# Reading an antibody interface with DndE

The target is the DNA sulfur modification protein DndE from Exiguobacterium: MNYRLKLTEQTHLYFKEIANSTHITPNILARFAVGISLKNEKTPSSVKGQPISNFEINRATLTGEHDEMFKMMILQHAKRHIEEERYFPDYFNAHITRGAEELYQMFQFSRSTNQFLRELLALQEG

The starting binder is an antibody Fv: VH: QITLKESGPTLVKPTQTLTLTCTFSGFSLSTSSSSVSWIRQPPGKALEWLALIWYTGKKPNNPSLKSRLTVTKDTSKNQVVLTMTNMDPVDTATYYCARQKGAAGFDYWGQGTLVTVSS VL: DIQMTQSPSSLSTSVGDRVTITCRASQGVLYFVAWYQQKPGKAPKLLIYEASNLASGVASRFSGSGSGTDFTFTISSLQPEDVATYFCQQNKKPPFTFGQGTKLEIK

Modelled complex:
Amino acid sequence: MNYRLKLTEQTHLYFKEIANSTHITPNILARFAVGISLKNEKTPSSVKGQPISNFEINRATLTGEHDEMFKMMILQHAKRHIEEERYFPDYFNAHITRGAEELYQMFQFSRSTNQFLRELLALQEG
Amino acid sequence: QITLKESGPTLVKPTQTLTLTCTFSGFSLSTSSSSVSWIRQPPGKALEWLALIWYTGKKPNNPSLKSRLTVTKDTSKNQVVLTMTNMDPVDTATYYCARQKGAAGFDYWGQGTLVTVSS
Amino acid sequence: DIQMTQSPSSLSTSVGDRVTITCRASQGVLYFVAWYQQKPGKAPKLLIYEASNLASGVASRFSGSGSGTDFTFTISSLQPEDVATYFCQQNKKPPFTFGQGTKLEIK
């Protein structure tokens, strides 16, 4: 059973750029990315075949006090049974990866760090 | 298979408003991280990015032209529309629409449409 | 705005030769540079994204490298069908900006 998740190279690059500007840690950015990804009803694509970075996050750091909430949301989104071994890290990483693309575009298209932070707060309330 | 195609007038008089439509297929602006950009190229010159519209409705544009540009979308028709006011002969160019997903480059382009601005 | 300065503006060389084109950004863009090929009368075609990643269906003789401000595009062995104009583009932040292009011809 694997309790560690490696970001794709592209996701790691996105998170580094955002973190350098905002000081938001990669585990927090990953949680935002999952939230964004869940708004898209389609199943996210597998990360298999994409270059994987050396940046690794353990599950406890990634989900914090909300591990069961993330699991419930991802399993409900899938609308089918998913084996625990496929849920983490595979399905979780697919959601991070899809959401990171959008999160980075939010950052890229924002006029300022403050505007980006306000947009993140709006995601929390939505 | 992803395709994009530009349509609209090929000849416009100075001061008139240009309206171009990009019709695309193979992706959607309703549920993905994709964006559609408008990019132009004057004959023999460099490409110039004009504006984009993101699936959320955000539409950053080139600051040098921002007062002249409007971009809208109709996601049910898979269309993006560029409106550019007060056309001038220096705006003569081939106008492209192109897709971008995430922060990668523009991976799919329309064939382009030449717009000539002259009296 | 981030300016992209491309060198050389034109290049004439022989089939089989190694071709090198450079691109410099006026401020750091990390790895967010793409390279395009454009043939006369055609739209640009993406060859390289994120500085060094080969786009799908693109021949392996094309490559890219660099980070920050200095980027290089290479054709390892020039083929006749590679006659075109090549552009770099920064994709870090709007307005997205392109190099002025390098026209590549065969002697």

The site is mostly helical, mixing acidic target residues (Glu17, Glu101, Glu102) with nonpolar and aromatic ones (Leu13, Tyr14, Tyr104, Phe109) and several glutamines. Binder residues are marked VH or VL and numbered sequentially along each chain. Every structure and outcome here comes from a model's prediction, not from an experiment. Each mutant is built on and compared with the baseline, the best design so far.

## 1. VH Ser33Asp + Tyr55Pro

Would this pair hurt how the binder sticks? Yes, it is predicted to hurt badly.

In the baseline, VH Ser33 hydrogen-bonds to target Glu101, and VH Tyr55 to target Glu102. The mutant has no reliable bound structure. Aspartate may repel the glutamates, and proline cannot replace tyrosine's hydrogen bond, but their effects cannot be separated.

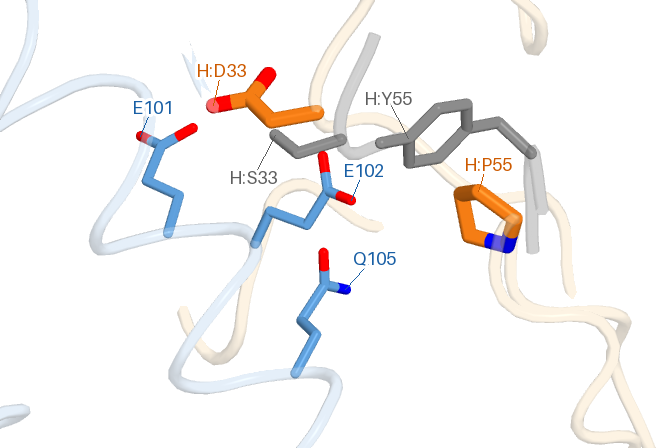
VH Ser33Asp + Tyr55Pro is laid onto the baseline pose, with old side chains gray, new ones orange, and target Glu101, Glu102 and Gln105 blue. Dashes in these pictures mark polar contacts in a single prediction; some don't hold up in repeat predictions, and the text doesn't count them.

## 2. VL Lys92Tyr

Does VL Lys92Tyr make the association less stable? No, predicted stability is about the same.

Both residues bond to target Gln108 through the backbone, which may explain the tolerance. Tyrosine adds a hydrogen bond to target Glu17, while VH Ala103 loses its backbone bond to target Tyr14. The baseline keeps lysine.

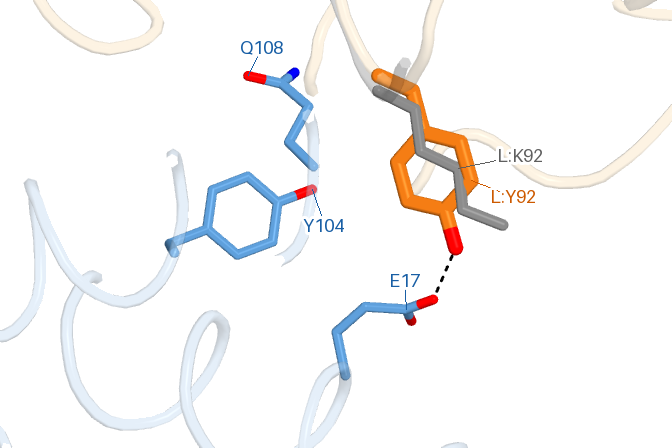
VL Lys92Tyr is shown with target Glu17, Tyr104 and Gln108.

## 3. VH Trp54Ala

Does VH Trp54Ala make the binder stickier? No, it is predicted to be far less sticky.

This CDR-H2 tryptophan lies against target Glu102, Gln105, Met106 and Phe109, and hydrogen-bonds to that glutamine. With alanine, the binder cannot be placed confidently, probably because a methyl group covers so little of this surface.

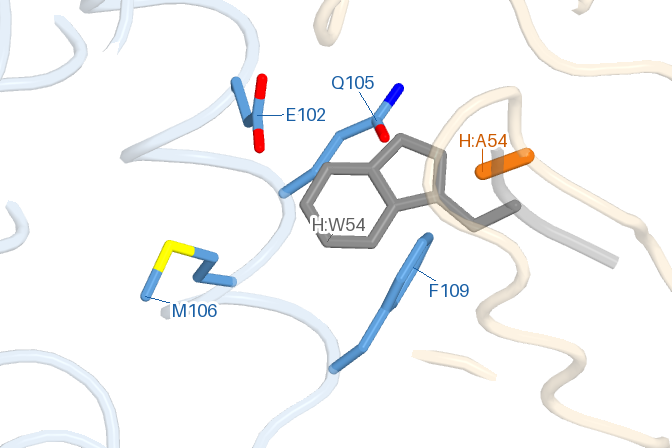
VH Trp54Ala is shown with target Glu102, Gln105, Met106 and Phe109.

## 4. VL Glu50Leu

How does VL Glu50Leu affect affinity? Predicted affinity increases.

Glutamate hydrogen-bonds to target Gln10, whereas leucine rests against both Gln10 and Leu13 of the target. Elsewhere, VL Lys92 gains a backbone bond to target Tyr104, and VH Gly102 loses one to target Gln105. A nonpolar side chain plausibly suits this partly greasy patch better than a charge that must shed water. This mutant becomes the baseline.

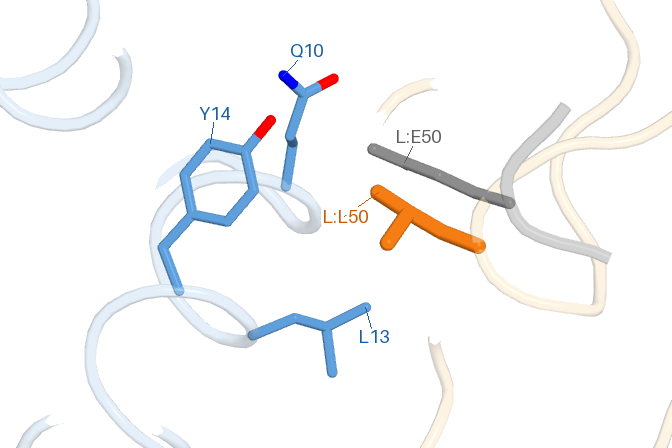
VL Glu50Leu is shown with target Gln10, Leu13 and Tyr14.

## 5. VH Ser33Arg + Tyr55Arg + VL Leu30Ile

Do these substitutions favour or disfavour binding? They are predicted to disfavour it strongly.

Arginines might seem natural partners for target Glu101 and Glu102, yet no dependable complex emerges. Their long side chains may fail to reproduce the hydrogen bonds and packing of VH Ser33 and Tyr55. VL Leu30, which touches target Glu17, changes too, so the cause remains uncertain.

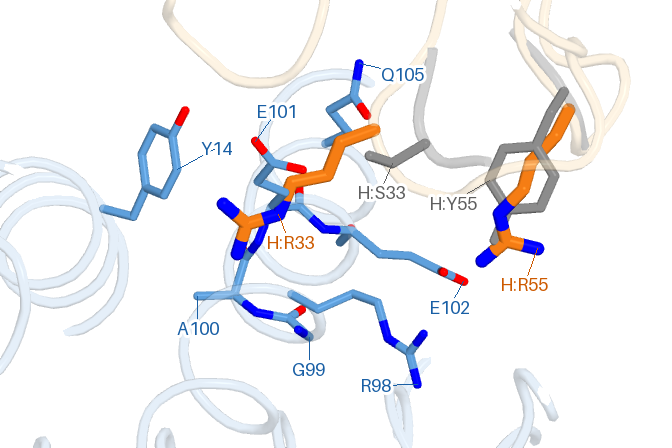
VH Ser33Arg + Tyr55Arg is laid onto the baseline pose near target Arg98, Glu101, Glu102 and Gln105.

## 6. VH Trp54Gly

What is the likely effect of VH Trp54Gly? A large loss in binding is predicted.

Glycine removes the ring that spans target Glu102, Gln105, Met106 and Phe109, and again no convincing pose results. Since alanine fares similarly, the missing ring is a likelier cause than glycine's flexibility.

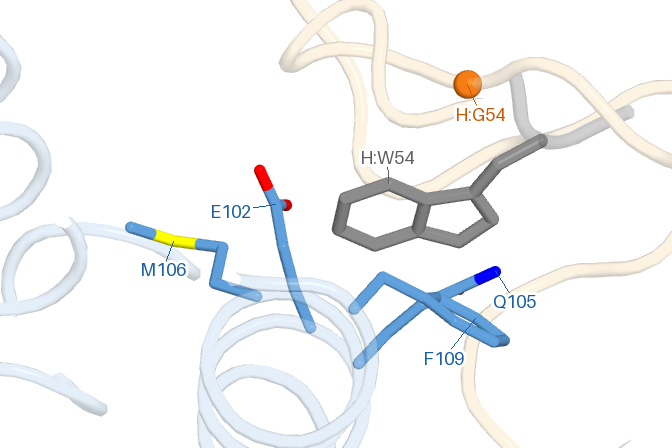
VH Trp54Gly is shown with target Glu102, Gln105, Met106 and Phe109.

## 7. VH Ser33Leu + VL Lys92His

Would this pair hurt binding? Yes, it is expected to hurt severely.

In the baseline, VH Ser33 hydrogen-bonds to target Glu101, and VL Lys92 forms a salt bridge with target Glu17. Leucine has no hydroxyl and histidine is mostly uncharged, so both interactions may suffer, though the mutant's placement is too uncertain to tell.

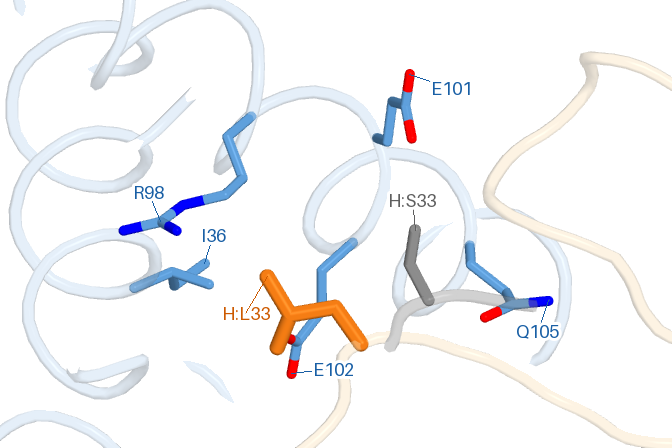
VH Ser33Leu is shown with target Ile36, Arg98, Glu101, Glu102 and Gln105.

## 8. VH Gly102Leu + Ala104Gln + VL Tyr31Gln

Does this trio destabilise the association? No, computed stability is about the same.

VH Leu102 adds packing against target Tyr14, Glu101 and Gln105, which glycine only grazes. VH Gln104 gains a hydrogen bond to target Gln10, and VL Gln31 keeps tyrosine's contact with target Leu13. Losses elsewhere, including VH Trp54 against target Phe109, may cancel the gains. The baseline stands.

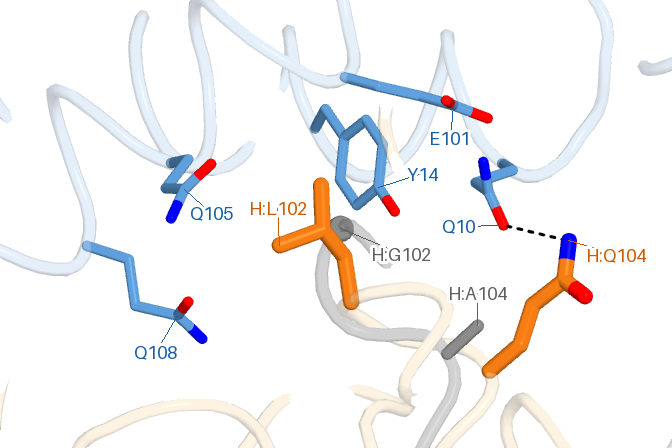
VH Gly102Leu + Ala104Gln is shown with target Gln10, Tyr14, Glu101 and Gln105.

## 9. VH Pro60Val + VL Tyr31Leu

Does this pair make the binder stickier? Yes, it is modelled as stickier.

Each position keeps its partner: target Phe109 for VH Val60, and target Leu13 for VL Leu31. VL Leu30 and Phe32 now also reach target Leu13 as VL Leu50 leaves it, and VH Lys58 bonds to the backbone of target Phe109. The fit around these hydrophobic residues may improve, though neither substitution is tested alone. Both join the baseline.

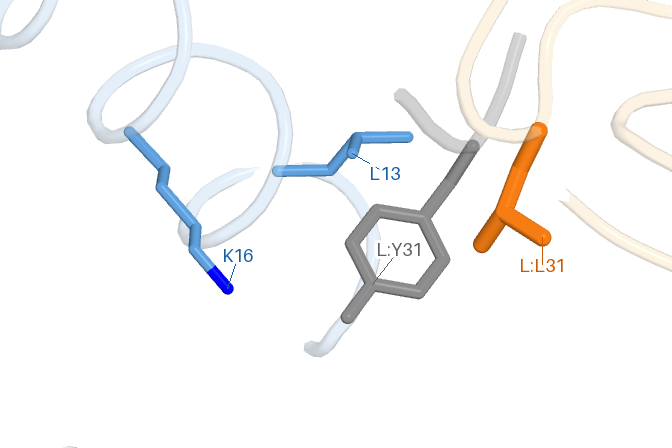
VL Tyr31Leu is shown with target Leu13 and Lys16.

## 10. VL Leu30Ile

What does VL Leu30Ile do to affinity? It has no discernible effect on predicted affinity.

Isoleucine keeps leucine's contact with target Glu17 but not with target Leu13, and VL Lys92 loses its salt bridge. The contacts do not explain why this costs so little. Leucine stays.

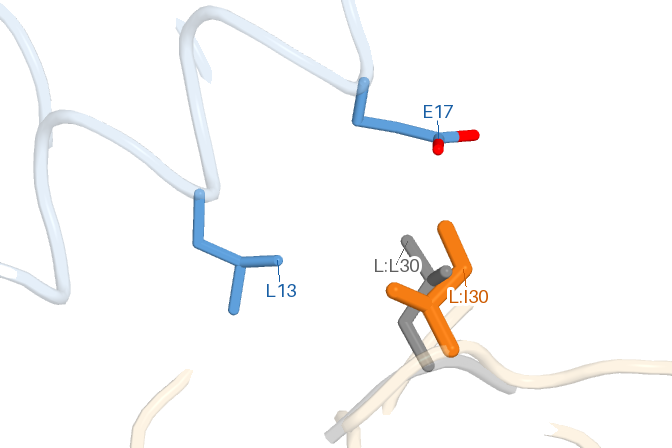
VL Leu30Ile is shown with target Leu13 and Glu17.

## 11. VH Ala103Thr

Does VH Ala103Thr favour or disfavour binding? It is predicted to favour it.

Alanine in CDR-H3 sits against target Tyr14 and Tyr104. Threonine preserves that packing and adds a hydrogen bond to target Tyr14. Its hydroxyl apparently outweighs several losses elsewhere, including a salt bridge between VH Lys101 and target Glu101. Threonine enters the baseline.

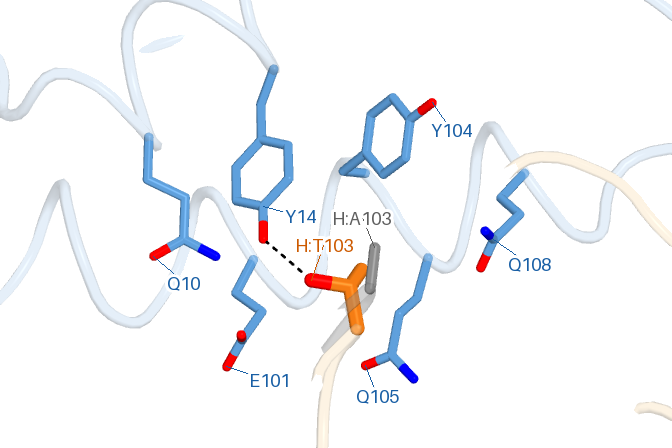
VH Ala103Thr is shown with target Tyr14, Glu101, Tyr104 and their neighbours.

## 12. VH Gly102Ala + VL Leu30Phe

What is the likely effect of this pair? The prediction is a loss in binding.

VH Ala102 trades glycine's backbone bond to target Gln105 for packing against target Glu101 and Gln105. VL Phe30 still touches target Leu13 but leaves target Glu17. Either change could be responsible, although simple crowding is doubtful because mutant 8 accommodates the larger VH Leu102. Neither is kept.

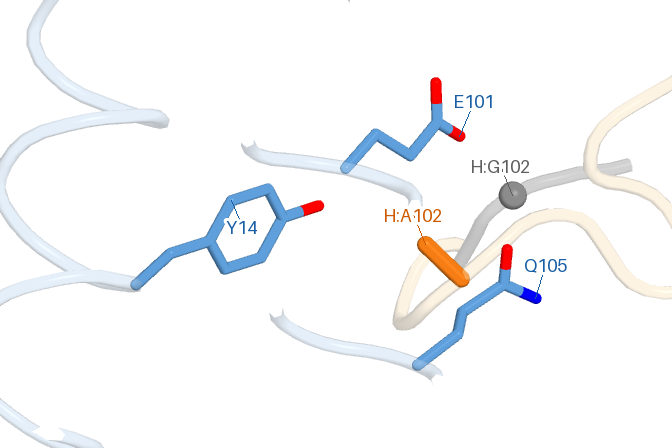
VH Gly102Ala is shown with target Tyr14, Glu101 and Gln105.

## 13. VH Ser33Ile + Ala104Lys + VL Phe32Leu

Would these substitutions hurt how the binder sticks? No, they are actually predicted to help.

VH Ile33 packs against target Glu102, replacing serine's backbone bond to target Gln105. VH Lys104 only brushes target Glu101, where alanine has no steady contact, but its charge may suit this acidic surface. VL Leu32 keeps phenylalanine's contacts with target Tyr14 and Tyr104, and VH Trp54 regains a hydrogen bond to target Gln105. The credit cannot be divided, and all three join the baseline.

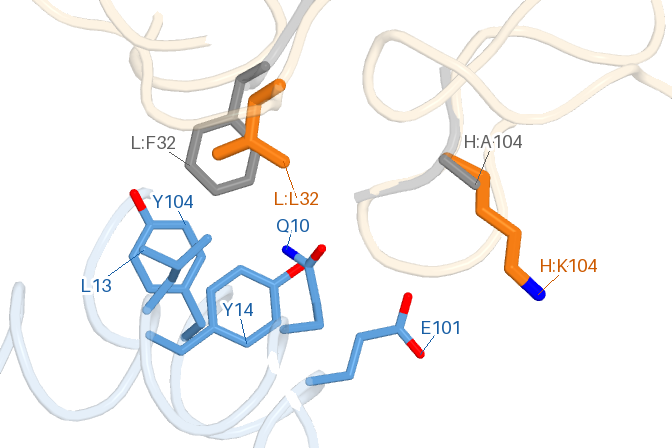
VL Phe32Leu + VH Ala104Lys is shown with target Tyr14, Glu101, Tyr104 and their neighbours.

## 14. VH Tyr55Val + VL Leu50Gly

Does this pair make the association less stable? Yes, the modelled association becomes less stable.

Neither new residue holds a lasting contact with the target. VH Tyr55 supplies packing and a hydrogen bond to target Glu102, whereas VL Leu50 by now only skims target Gln10 and Tyr14. Losing tyrosine therefore seems the costlier change, though the pair cannot prove it. The baseline is unchanged.

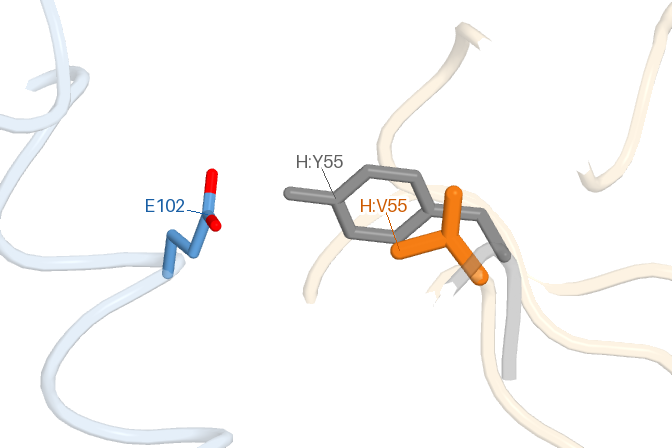
VH Tyr55Val is shown with target Glu102.

## What DndE wants from a binder

The best design is mutant 13, which has a confidently modelled interface and is predicted to bind far better than the start. It carries VH Ser33Ile + Pro60Val + Ala103Thr + Ala104Lys and VL Tyr31Leu + Phe32Leu + Glu50Leu.

Its sequence is: VH: QITLKESGPTLVKPTQTLTLTCTFSGFSLSTSISSVSWIRQPPGKALEWLALIWYTGKKVNNPSLKSRLTVTKDTSKNQVVLTMTNMDPVDTATYYCARQKGTKGFDYWGQGTLVTVSS VL: DIQMTQSPSSLSTSVGDRVTITCRASQGVLLLVAWYQQKPGKAPKLLIYLASNLASGVASRFSGSGSGTDFTFTISSLQPEDVATYFCQQNKKPPFTFGQGTKLEIK

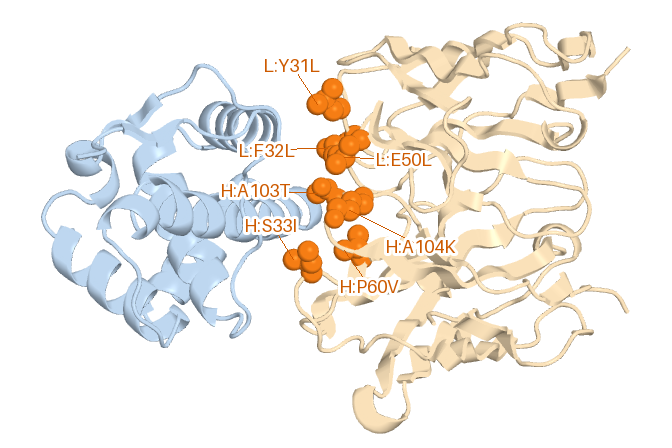
The final complex shows the target in pale blue and the binder in pale orange, with side chains that differ from the start as orange spheres.

The predictions most clearly favour VH Trp54, whose broad ring covers the target from Glu102 to Phe109. They also favour a small hydrogen-bonding side chain, VH Thr103, against target Tyr14, and leucine over glutamate at VL position 50. With evidence only from combined substitutions, they favour VH Tyr55 bonding to target Glu102, aliphatic residues at VH 33 and 60 and VL 31 and 32, and lysine at VH 104. Backbone bonds from VL Asn91 and Lys92 hold target Gln108, while VH Lys58 and VL Lys92 pair with target Glu119 and Glu17, respectively.

The predictions argue against shrinking VH Trp54 and, less directly, against replacing VH Tyr55. VH position 33 calls for care, since aspartate, arginine and even leucine appear only in mutants that fare far worse. Neither opposite charge nor added contact alone ensures better predicted binding.